The target is a secreted protein, or possibly one domain of it, and the binder is a nanobody. The site combines a stretch of the target's beta strands with the loops beside them.

Target sequence: MTLNVGQRVRLAADLRLAGQVTPAGEPPEETGAFAASLALAAGIEGTVERVDEHHRQQSHEVREYLRLKSLLDDFGHQMPSASRKQLEEQVGALEEQWVAYQRRMHRVTVRVRLDNGFVLDDAPEEAFASA

Starting nanobody: QVQLVESGGSLVQPGGSLRLSCAASGRISSDDNMGWFRQAPGKEREFVAAINWSDGSTNYADSAKGRFTLSRDNTKNTVYLQMNSLKPDDTAVYYCAAWVIRYIPGSLGLVAYWGQGTQVTVSS

Co-folded model of the target and the binder:
């Protein structure tokens, strides 16, 4: 589902504050983790205030995959069998990194101002349904 | 950085009233909530009241509705919690906070600045 600024939405599932809360900022001498409770109920309505796109930079492994894959695709048929097989193994060793990059290269998050006055930030679009 | 200073905590009798204040030093973002949490002995710190800094809308925990009123001074970065009809169950350290809520997978994260707390005791 694609969300737009100004769109009315509802929270798709109950959300609760996870575990311990660490204070924001940098306390001078101590991390003061403590337990706290706060919950947002499924169905609470709000308005999309901002839509953020995040673009993941290509890692060295992704760039190398693309380079080696191109060599294999363009020139693999001209290579000696052992060389082509070695290149295929190198490409295969990097494939997991390429697949992971494709899944995450564009990520959309939303900021939603809920009718109860809270702002929920960095949420995926799937955290919400149309109102 | 934002620093929050609470004041006004005291000993009061059941049925009494008390006004807490919290002054912020530094800039509060228009997108932040500001307000109060409280922590009773042996319990988790729980939400009490919030005001959204941009539009002034307020939200109260069920335990506070009808008895507590949160307000702000538009000329000072200060919020006030007026607590009426106090009960022994309201005994807690009250913490001022300025915060946003962030999504984390399946959950909520709280990104907050906290004050040191002010003790409210309701006892006869």
């Amino acid at each position: 589902m694609t969300l737009n600024v100004g769109q009315r939405v509802r929270l798709a599932a109950d959300l609760r504050l996870a575990g311990q809360v660490t204070p924001a900022g940098e306390p001078p001498e101590e991390t003061g983790a403590f337990a706290a409770s706060l919950a947002l109920a499924a169905g609470i309505e709000g308005t999309v205030e901002r839509v953020d796109e995040h673009h993941r930079q290509q890692s060295h492994e992704v760039r190398e995959y693309l380079r080696l894959k191109s060599l294999l695709d363009d020139f693999g048929h001209q290579m000696p069998s052992a060389s082509r097989k070695q290149l295929e193994e190198q490409v295969g060793a990097l494939e997991e990194q390429w697949v992971a990059y494709q899944r995450r290269m564009h990520r959309v998050t939303v900021r939603v101002r809920l009718d109860n006055g809270f702002v929920l930030d960095d949420a995926p679009e799937e955290a919400f349904a149309s109102a | 950085q934002v620093q929050l200073v609470e004041s006004g905590g005291s000993l009061v009798q059941p049925g009494g009233s008390l006004r807490l204040s919290c002054a912020a030093s530094g800039r509060i973002s228009s997108d932040d909530n500001m307000g109060w949490f409280r922590q009773a002995p042996g319990k988790e710190r729980e939400f009490v009241a919030a005001i959204n800094w941009s539009d002034g809308s307020t939200n109260y925990a069920d335990s506070a509705k009808g008895r507590f009123t949160l307000s702000r001074d538009n000329t000072k970065n200060t919020v006030y919690l007026q607590m009426n009809s106090l009960k022994p169950d309201d005994t807690a350290v009250y913490y001022c906070a300025a915060w946003v809520i962030r999504y984390i997978p399946g959950s909520l994260g709280l990104v907050a600045y906290w004050g040191q707390g002010t003790q409210v005791t309701v006892s006869s």

On the strands, target F118 is surrounded by nanobody side chains, while the nanobody's third binding loop, CDR3, pairs backbone to backbone with target D121. CDR3 and the framework also reach the target loops around L15, A24 and F34. Residues are numbered sequentially along each chain, without an antibody numbering scheme. All structures and outcomes here are computed, so experiments might tell a different story.

## Mutant 1: I101→V

Problem: With I101→V, is predicted binding tightened or loosened?

Solution: Loosened, by the look of it. In CDR3, I101 rests against target L38 and F118 and hydrogen-bonds through its backbone to D121. Valine is a carbon shorter and may fill that hydrophobic space less well, though the mutant has no reliable pose to confirm it.

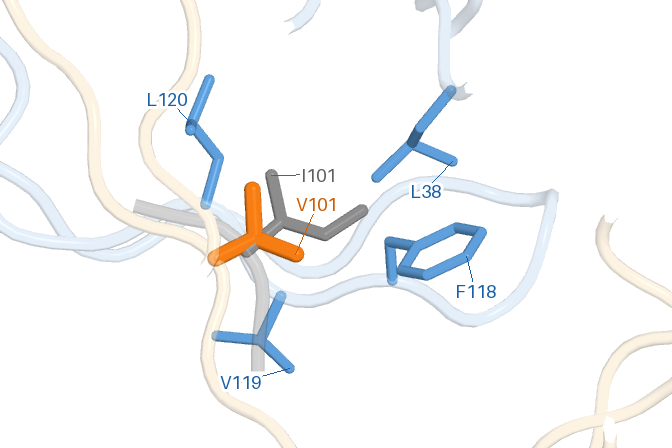
I101→V beside target L38, F118 and L120, with the old side chain gray, the new one orange and target residues blue. Throughout, dashed lines are the polar contacts of just the one model drawn; the description keeps to bonds found in a majority of the models.

## Mutant 2: N33→I

Problem: Would the N33→I mutant be expected to bind less well than the best design so far?

Solution: Yes, less well. N33, in CDR1, lies against target F118. Isoleucine could suit an aromatic neighbor, but its branched shape or the loss of the polar amide may count against it. Its own contacts are uncertain.

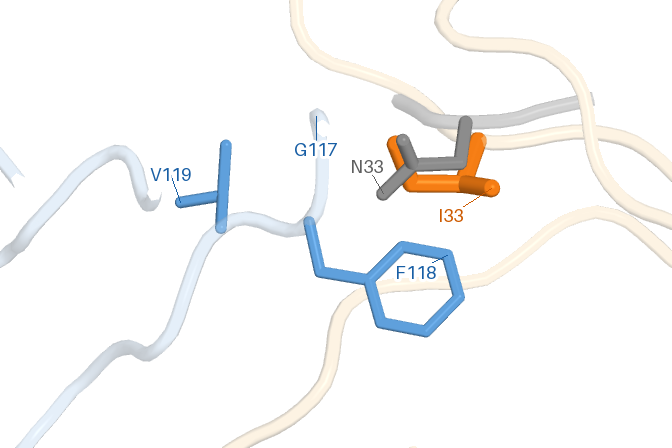
N33→I with target G117, F118 and V119.

## Mutant 3: N59→T

Problem: Up, down or flat: predicted binding after N59→T?

Solution: Down. N59, in CDR2, touches target N116 and F118 and hydrogen-bonds to the N116 backbone. The mutant cannot be placed with confidence, but threonine's shorter reach could weaken these contacts.

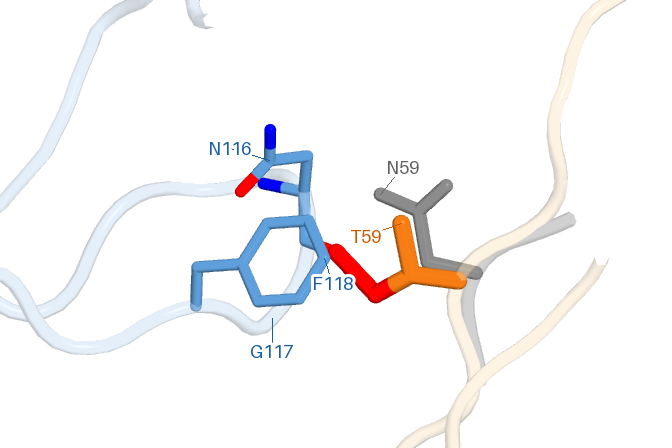
N59→T near target N116, G117 and F118.

## Mutant 4: W99→K

Problem: Does W99→K tighten or loosen modelled binding?

Solution: It loosens it greatly. W99, in CDR3, belongs to the cluster around target F118. No dependable pose emerges with lysine, and a flexible, charged chain is probably a poor substitute for a broad aromatic surface.

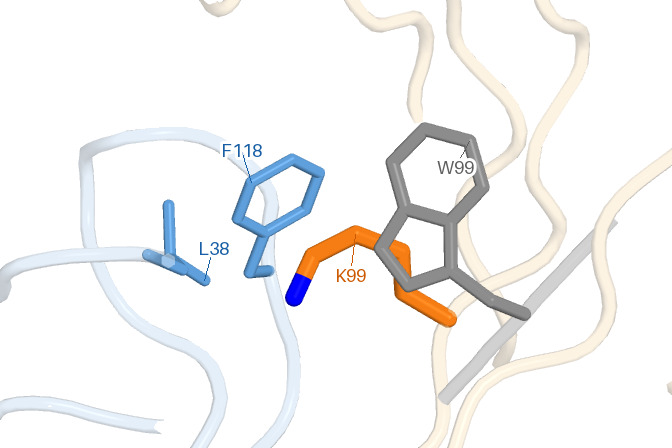
W99→K beside target L38 and F118.

## Mutant 5: A112→D

Problem: Is the A112→D mutant predicted to bind less well than the best design so far?

Solution: Yes, far less well. A112, late in CDR3, makes a backbone hydrogen bond with target A24. A larger, charged side chain may hinder that close approach, although the new arrangement is uncertain.

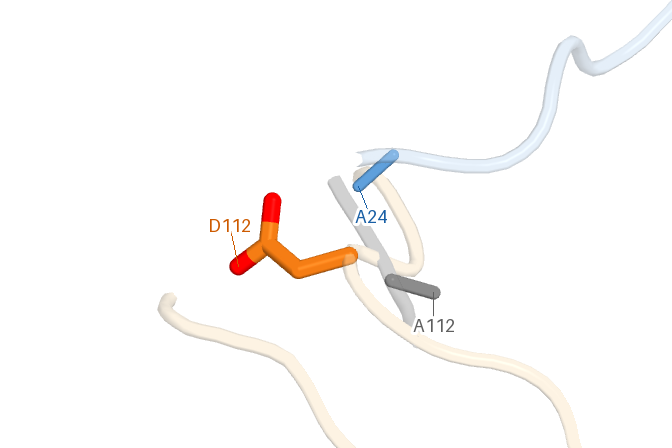
A112→D near target A24, with the mutant laid onto the earlier design's pose.

## Mutant 6: S57→L

Problem: Up, down or flat: computed binding after S57→L?

Solution: Up. In CDR2, serine only grazes target G117, whereas leucine settles against it. Glycine leaves its backbone exposed, offering a surface that a longer nonpolar chain can cover. Nanobody N33 also gains a hydrogen bond to that backbone, and nanobody N52 now touches the same glycine, so the benefit may be shared. This swap is carried forward.

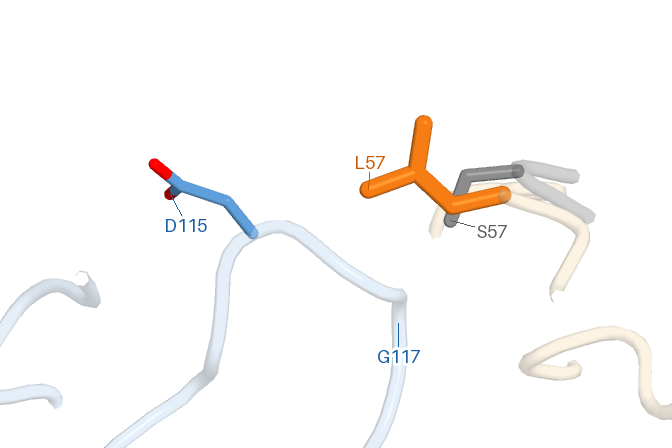
S57→L with target D115 and G117.

## Mutant 7: V111→N

Problem: With V111→N added, is predicted binding tightened or loosened?

Solution: Tightened, it seems. At this CDR3 position, valine and asparagine both merely brush target A24, so the contacts do not explain the gain. The best design so far now carries S57→L/V111→N.

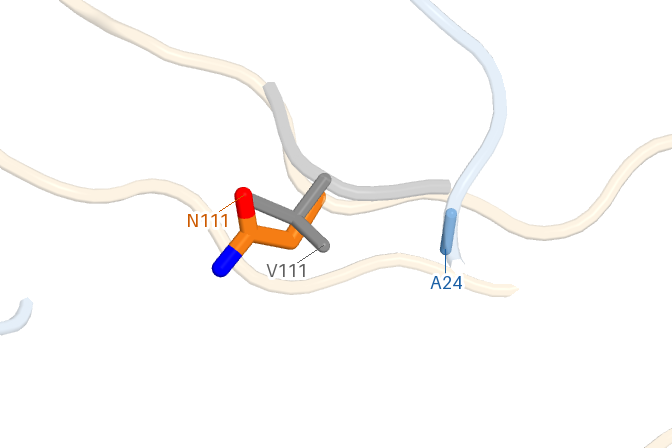
V111→N beside target A24.

## Mutant 8: Y103→L

Problem: Would the Y103→L mutant be expected to bind less well than the best design so far?

Solution: Yes, much less well. Y103, in CDR3, spans target L15, A123, P124 and A127 while its backbone pairs with D121. Leucine is hydrophobic but probably cannot cover this patch as the flat ring does. The mutant yields no trustworthy pose.

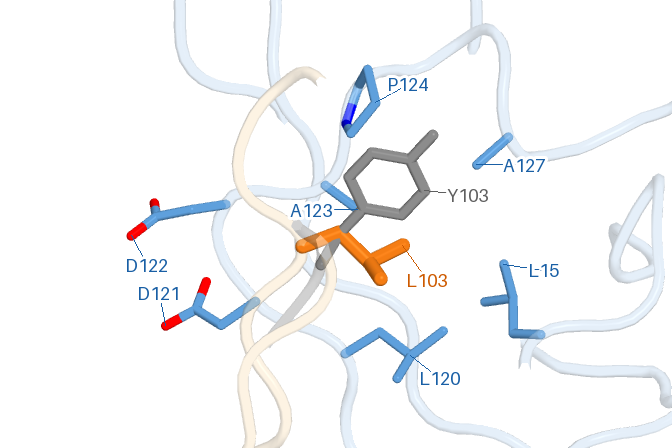
Y103→L among target L15, D121, A123, P124 and A127.

## Mutant 9: L110→F

Problem: Up, down or flat: modelled binding after L110→F?

Solution: Sharply down. L110, in CDR3, sits against target L17 and V21. Phenylalanine keeps these contacts and reaches target L38 too, but nanobody N33 loses its hydrogen bond to the target's G117 backbone. The bigger ring may shift the fit elsewhere, costing more than the added contact supplies.

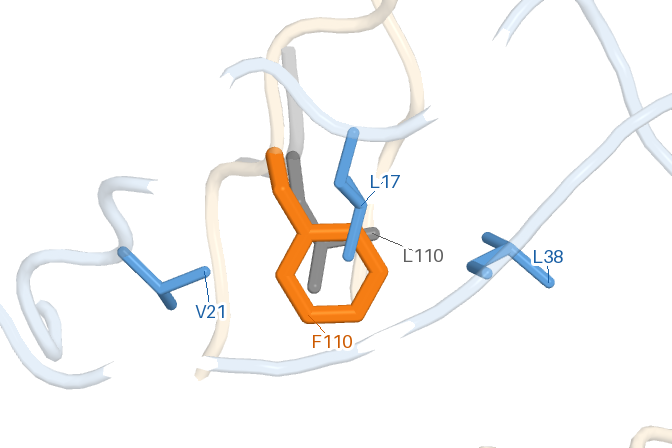
L110→F with target L17, V21 and L38.

## Mutant 10: A112→I

Problem: With A112→I, is computed binding tightened or loosened?

Solution: Loosened, and by a lot. Alanine allows a backbone bond to target A24, while isoleucine leaves the complex without a clear pose. Since isoleucine is uncharged, size looks a likelier common explanation than charge for this result and the aspartate one.

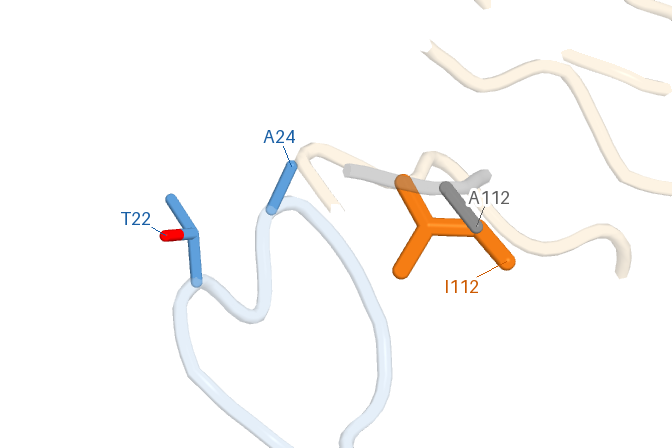
A112→I near target T22 and A24.

## Mutant 11: S107→L

Problem: Is the S107→L mutant predicted to bind less well than the best design so far?

Solution: Yes, far less well. In CDR3, the S107 hydroxyl hydrogen-bonds to the backbone of target R16 and A18. Leucine leans on A18 but cannot make those bonds, which is probably the main cost. Elsewhere, nanobody N59 trades its packing against target N116 for a hydrogen bond to that residue's backbone.

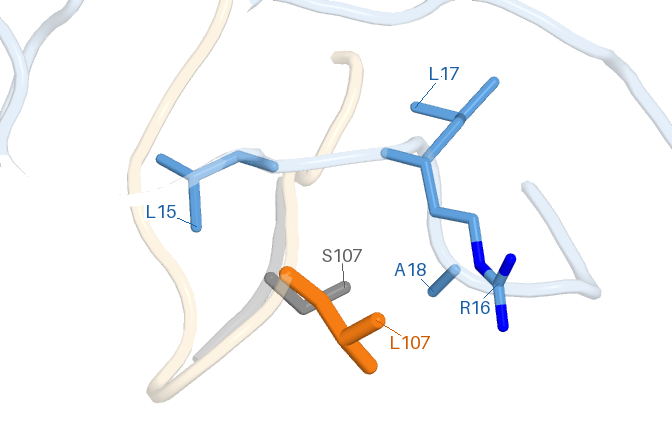
S107→L along target L15, R16, L17 and A18.

## Mutant 12: N33→Y

Problem: Up, down or flat: predicted binding after N33→Y?

Solution: Steeply down. By now, N33 in CDR1 both touches target F118 and bonds to the G117 backbone. Where tyrosine would sit is unclear. Taken with the isoleucine swap, this suggests a need for a compact polar side chain.

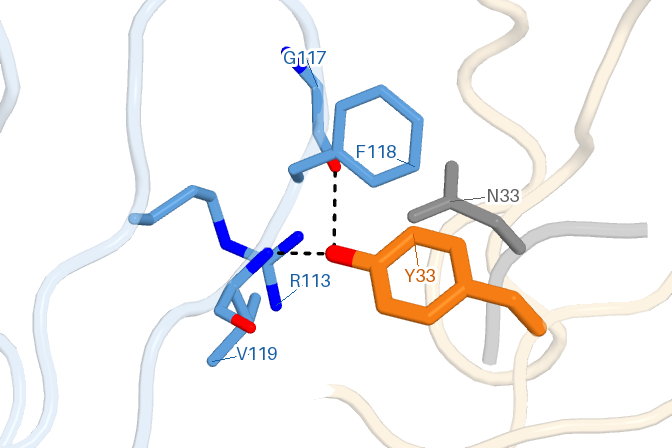
N33→Y with target R113, G117, F118 and V119.

## Mutant 13: V100→L

Problem: With V100→L, is modelled binding tightened or loosened?

Solution: Seemingly neither. V100, in CDR3, has no consistent contact with the target. Leucine reaches target V119, but the extra touch brings no clear benefit, and valine stays.

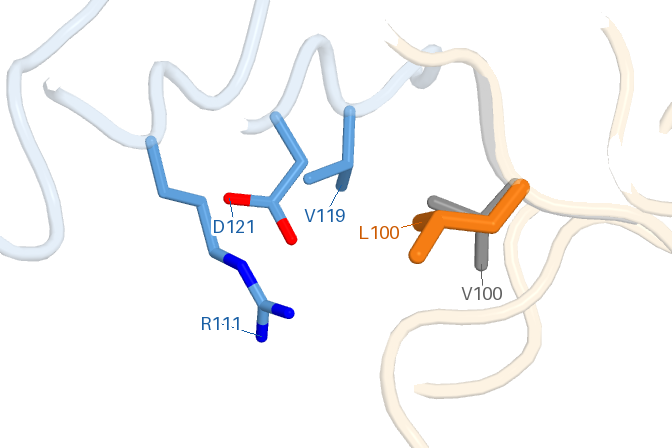
V100→L near target R111, V119 and D121.

## Mutant 14: A112→Y

Problem: Would the A112→Y mutant be expected to bind less well than the best design so far?

Solution: Yes, far less well, and again without a reliable pose. Charged, branched and aromatic replacements have all fared badly here. The simplest reading is that there is little room where the CDR3 backbone meets target A24.

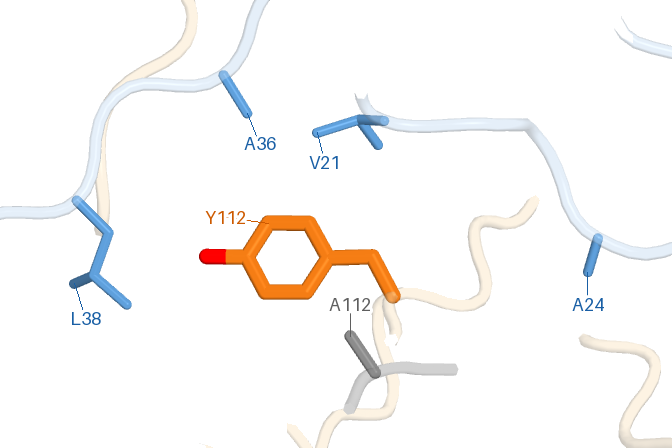
A112→Y among target V21, A24, A36 and L38.

## Mutant 15: S107→T

Problem: Up, down or flat: computed binding after S107→T?

Solution: Down. Threonine preserves the hydrogen bonds from this CDR3 position to target R16 and A18, and adds packing against A18. The drop is milder than with leucine, suggesting that the hydroxyl helps but even an extra methyl group crowds the target loop.

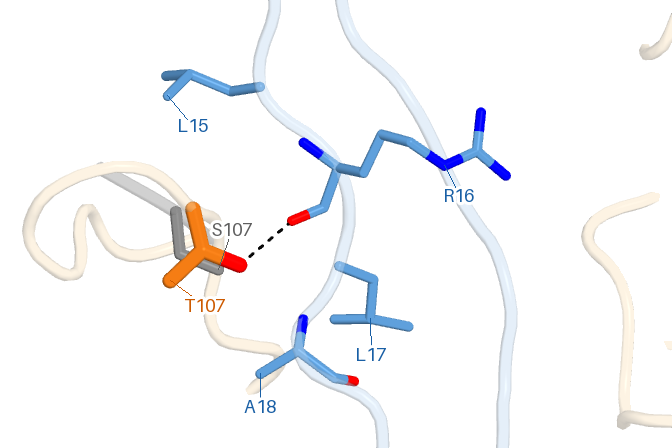
S107→T along target L15, R16, L17 and A18.

## Mutant 16: D31→T

Problem: With D31→T, is predicted binding tightened or loosened?

Solution: Tightened, by the look of it. D31, in CDR1, forms salt bridges with target R111 and R113 but also sits near the negatively charged target E49. Threonine makes no lasting contact. Instead, nanobody D32 takes up a salt bridge with target R111 and touches target V119, while framework F37 meets target L38. Relief from repulsion and these new contacts may together outweigh the lost bridges. The swap is kept.

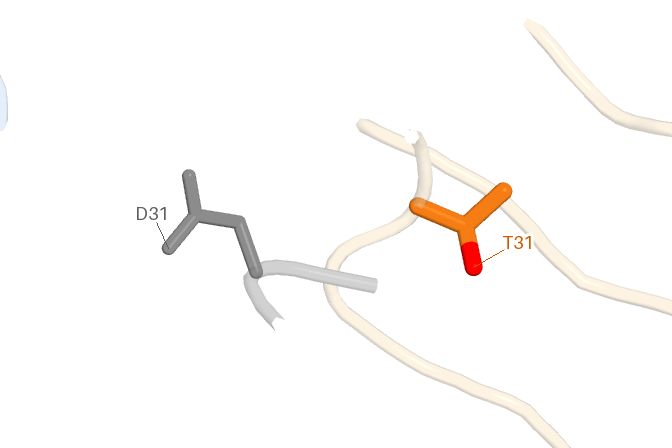
D31→T, with the old nanobody laid onto the new pose.

## What this target wants

The best design overall carries D31→T/S57→L/V111→N. It is predicted to bind far better than the starting nanobody, with a confidently modelled interface.

Final nanobody: QVQLVESGGSLVQPGGSLRLSCAASGRISSTDNMGWFRQAPGKEREFVAAINWSDGLTNYADSAKGRFTLSRDNTKNTVYLQMNSLKPDDTAVYYCAAWVIRYIPGSLGLNAYWGQGTQVTVSS

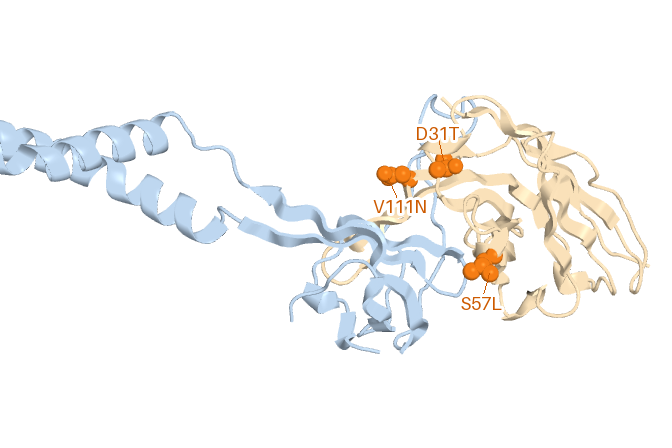
The final complex, with the target pale blue, the nanobody pale orange and side chains that differ from the start as orange spheres.

Around target F118, the predictions favor the large hydrophobic side chains of nanobody W99 and I101, flanked by asparagines at 33 and 59. They also favor an aromatic ring at nanobody 103 for the patch around target P124, and leucine at 57 to cover target G117. Nanobody R45, F47, L108 and W114 make further contacts, though no swap tests them.

Along the target's loops, close fit appears to matter most. The predictions favor a small hydroxyl-bearing serine at nanobody 107, leucine over phenylalanine at 110 and a tiny alanine at 112. They prefer asparagine to valine at 111, for no evident reason, and neutral threonine at 31, leaving nanobody D32 and D55 to pair with target R111 and R113 respectively.

The changes they disfavor are shrinking the nanobody's hydrophobic anchors at 99, 101 and 103, replacing its amides at 33 and 59, and adding bulk at 107, 110 or 112, even when that bulk makes a new contact.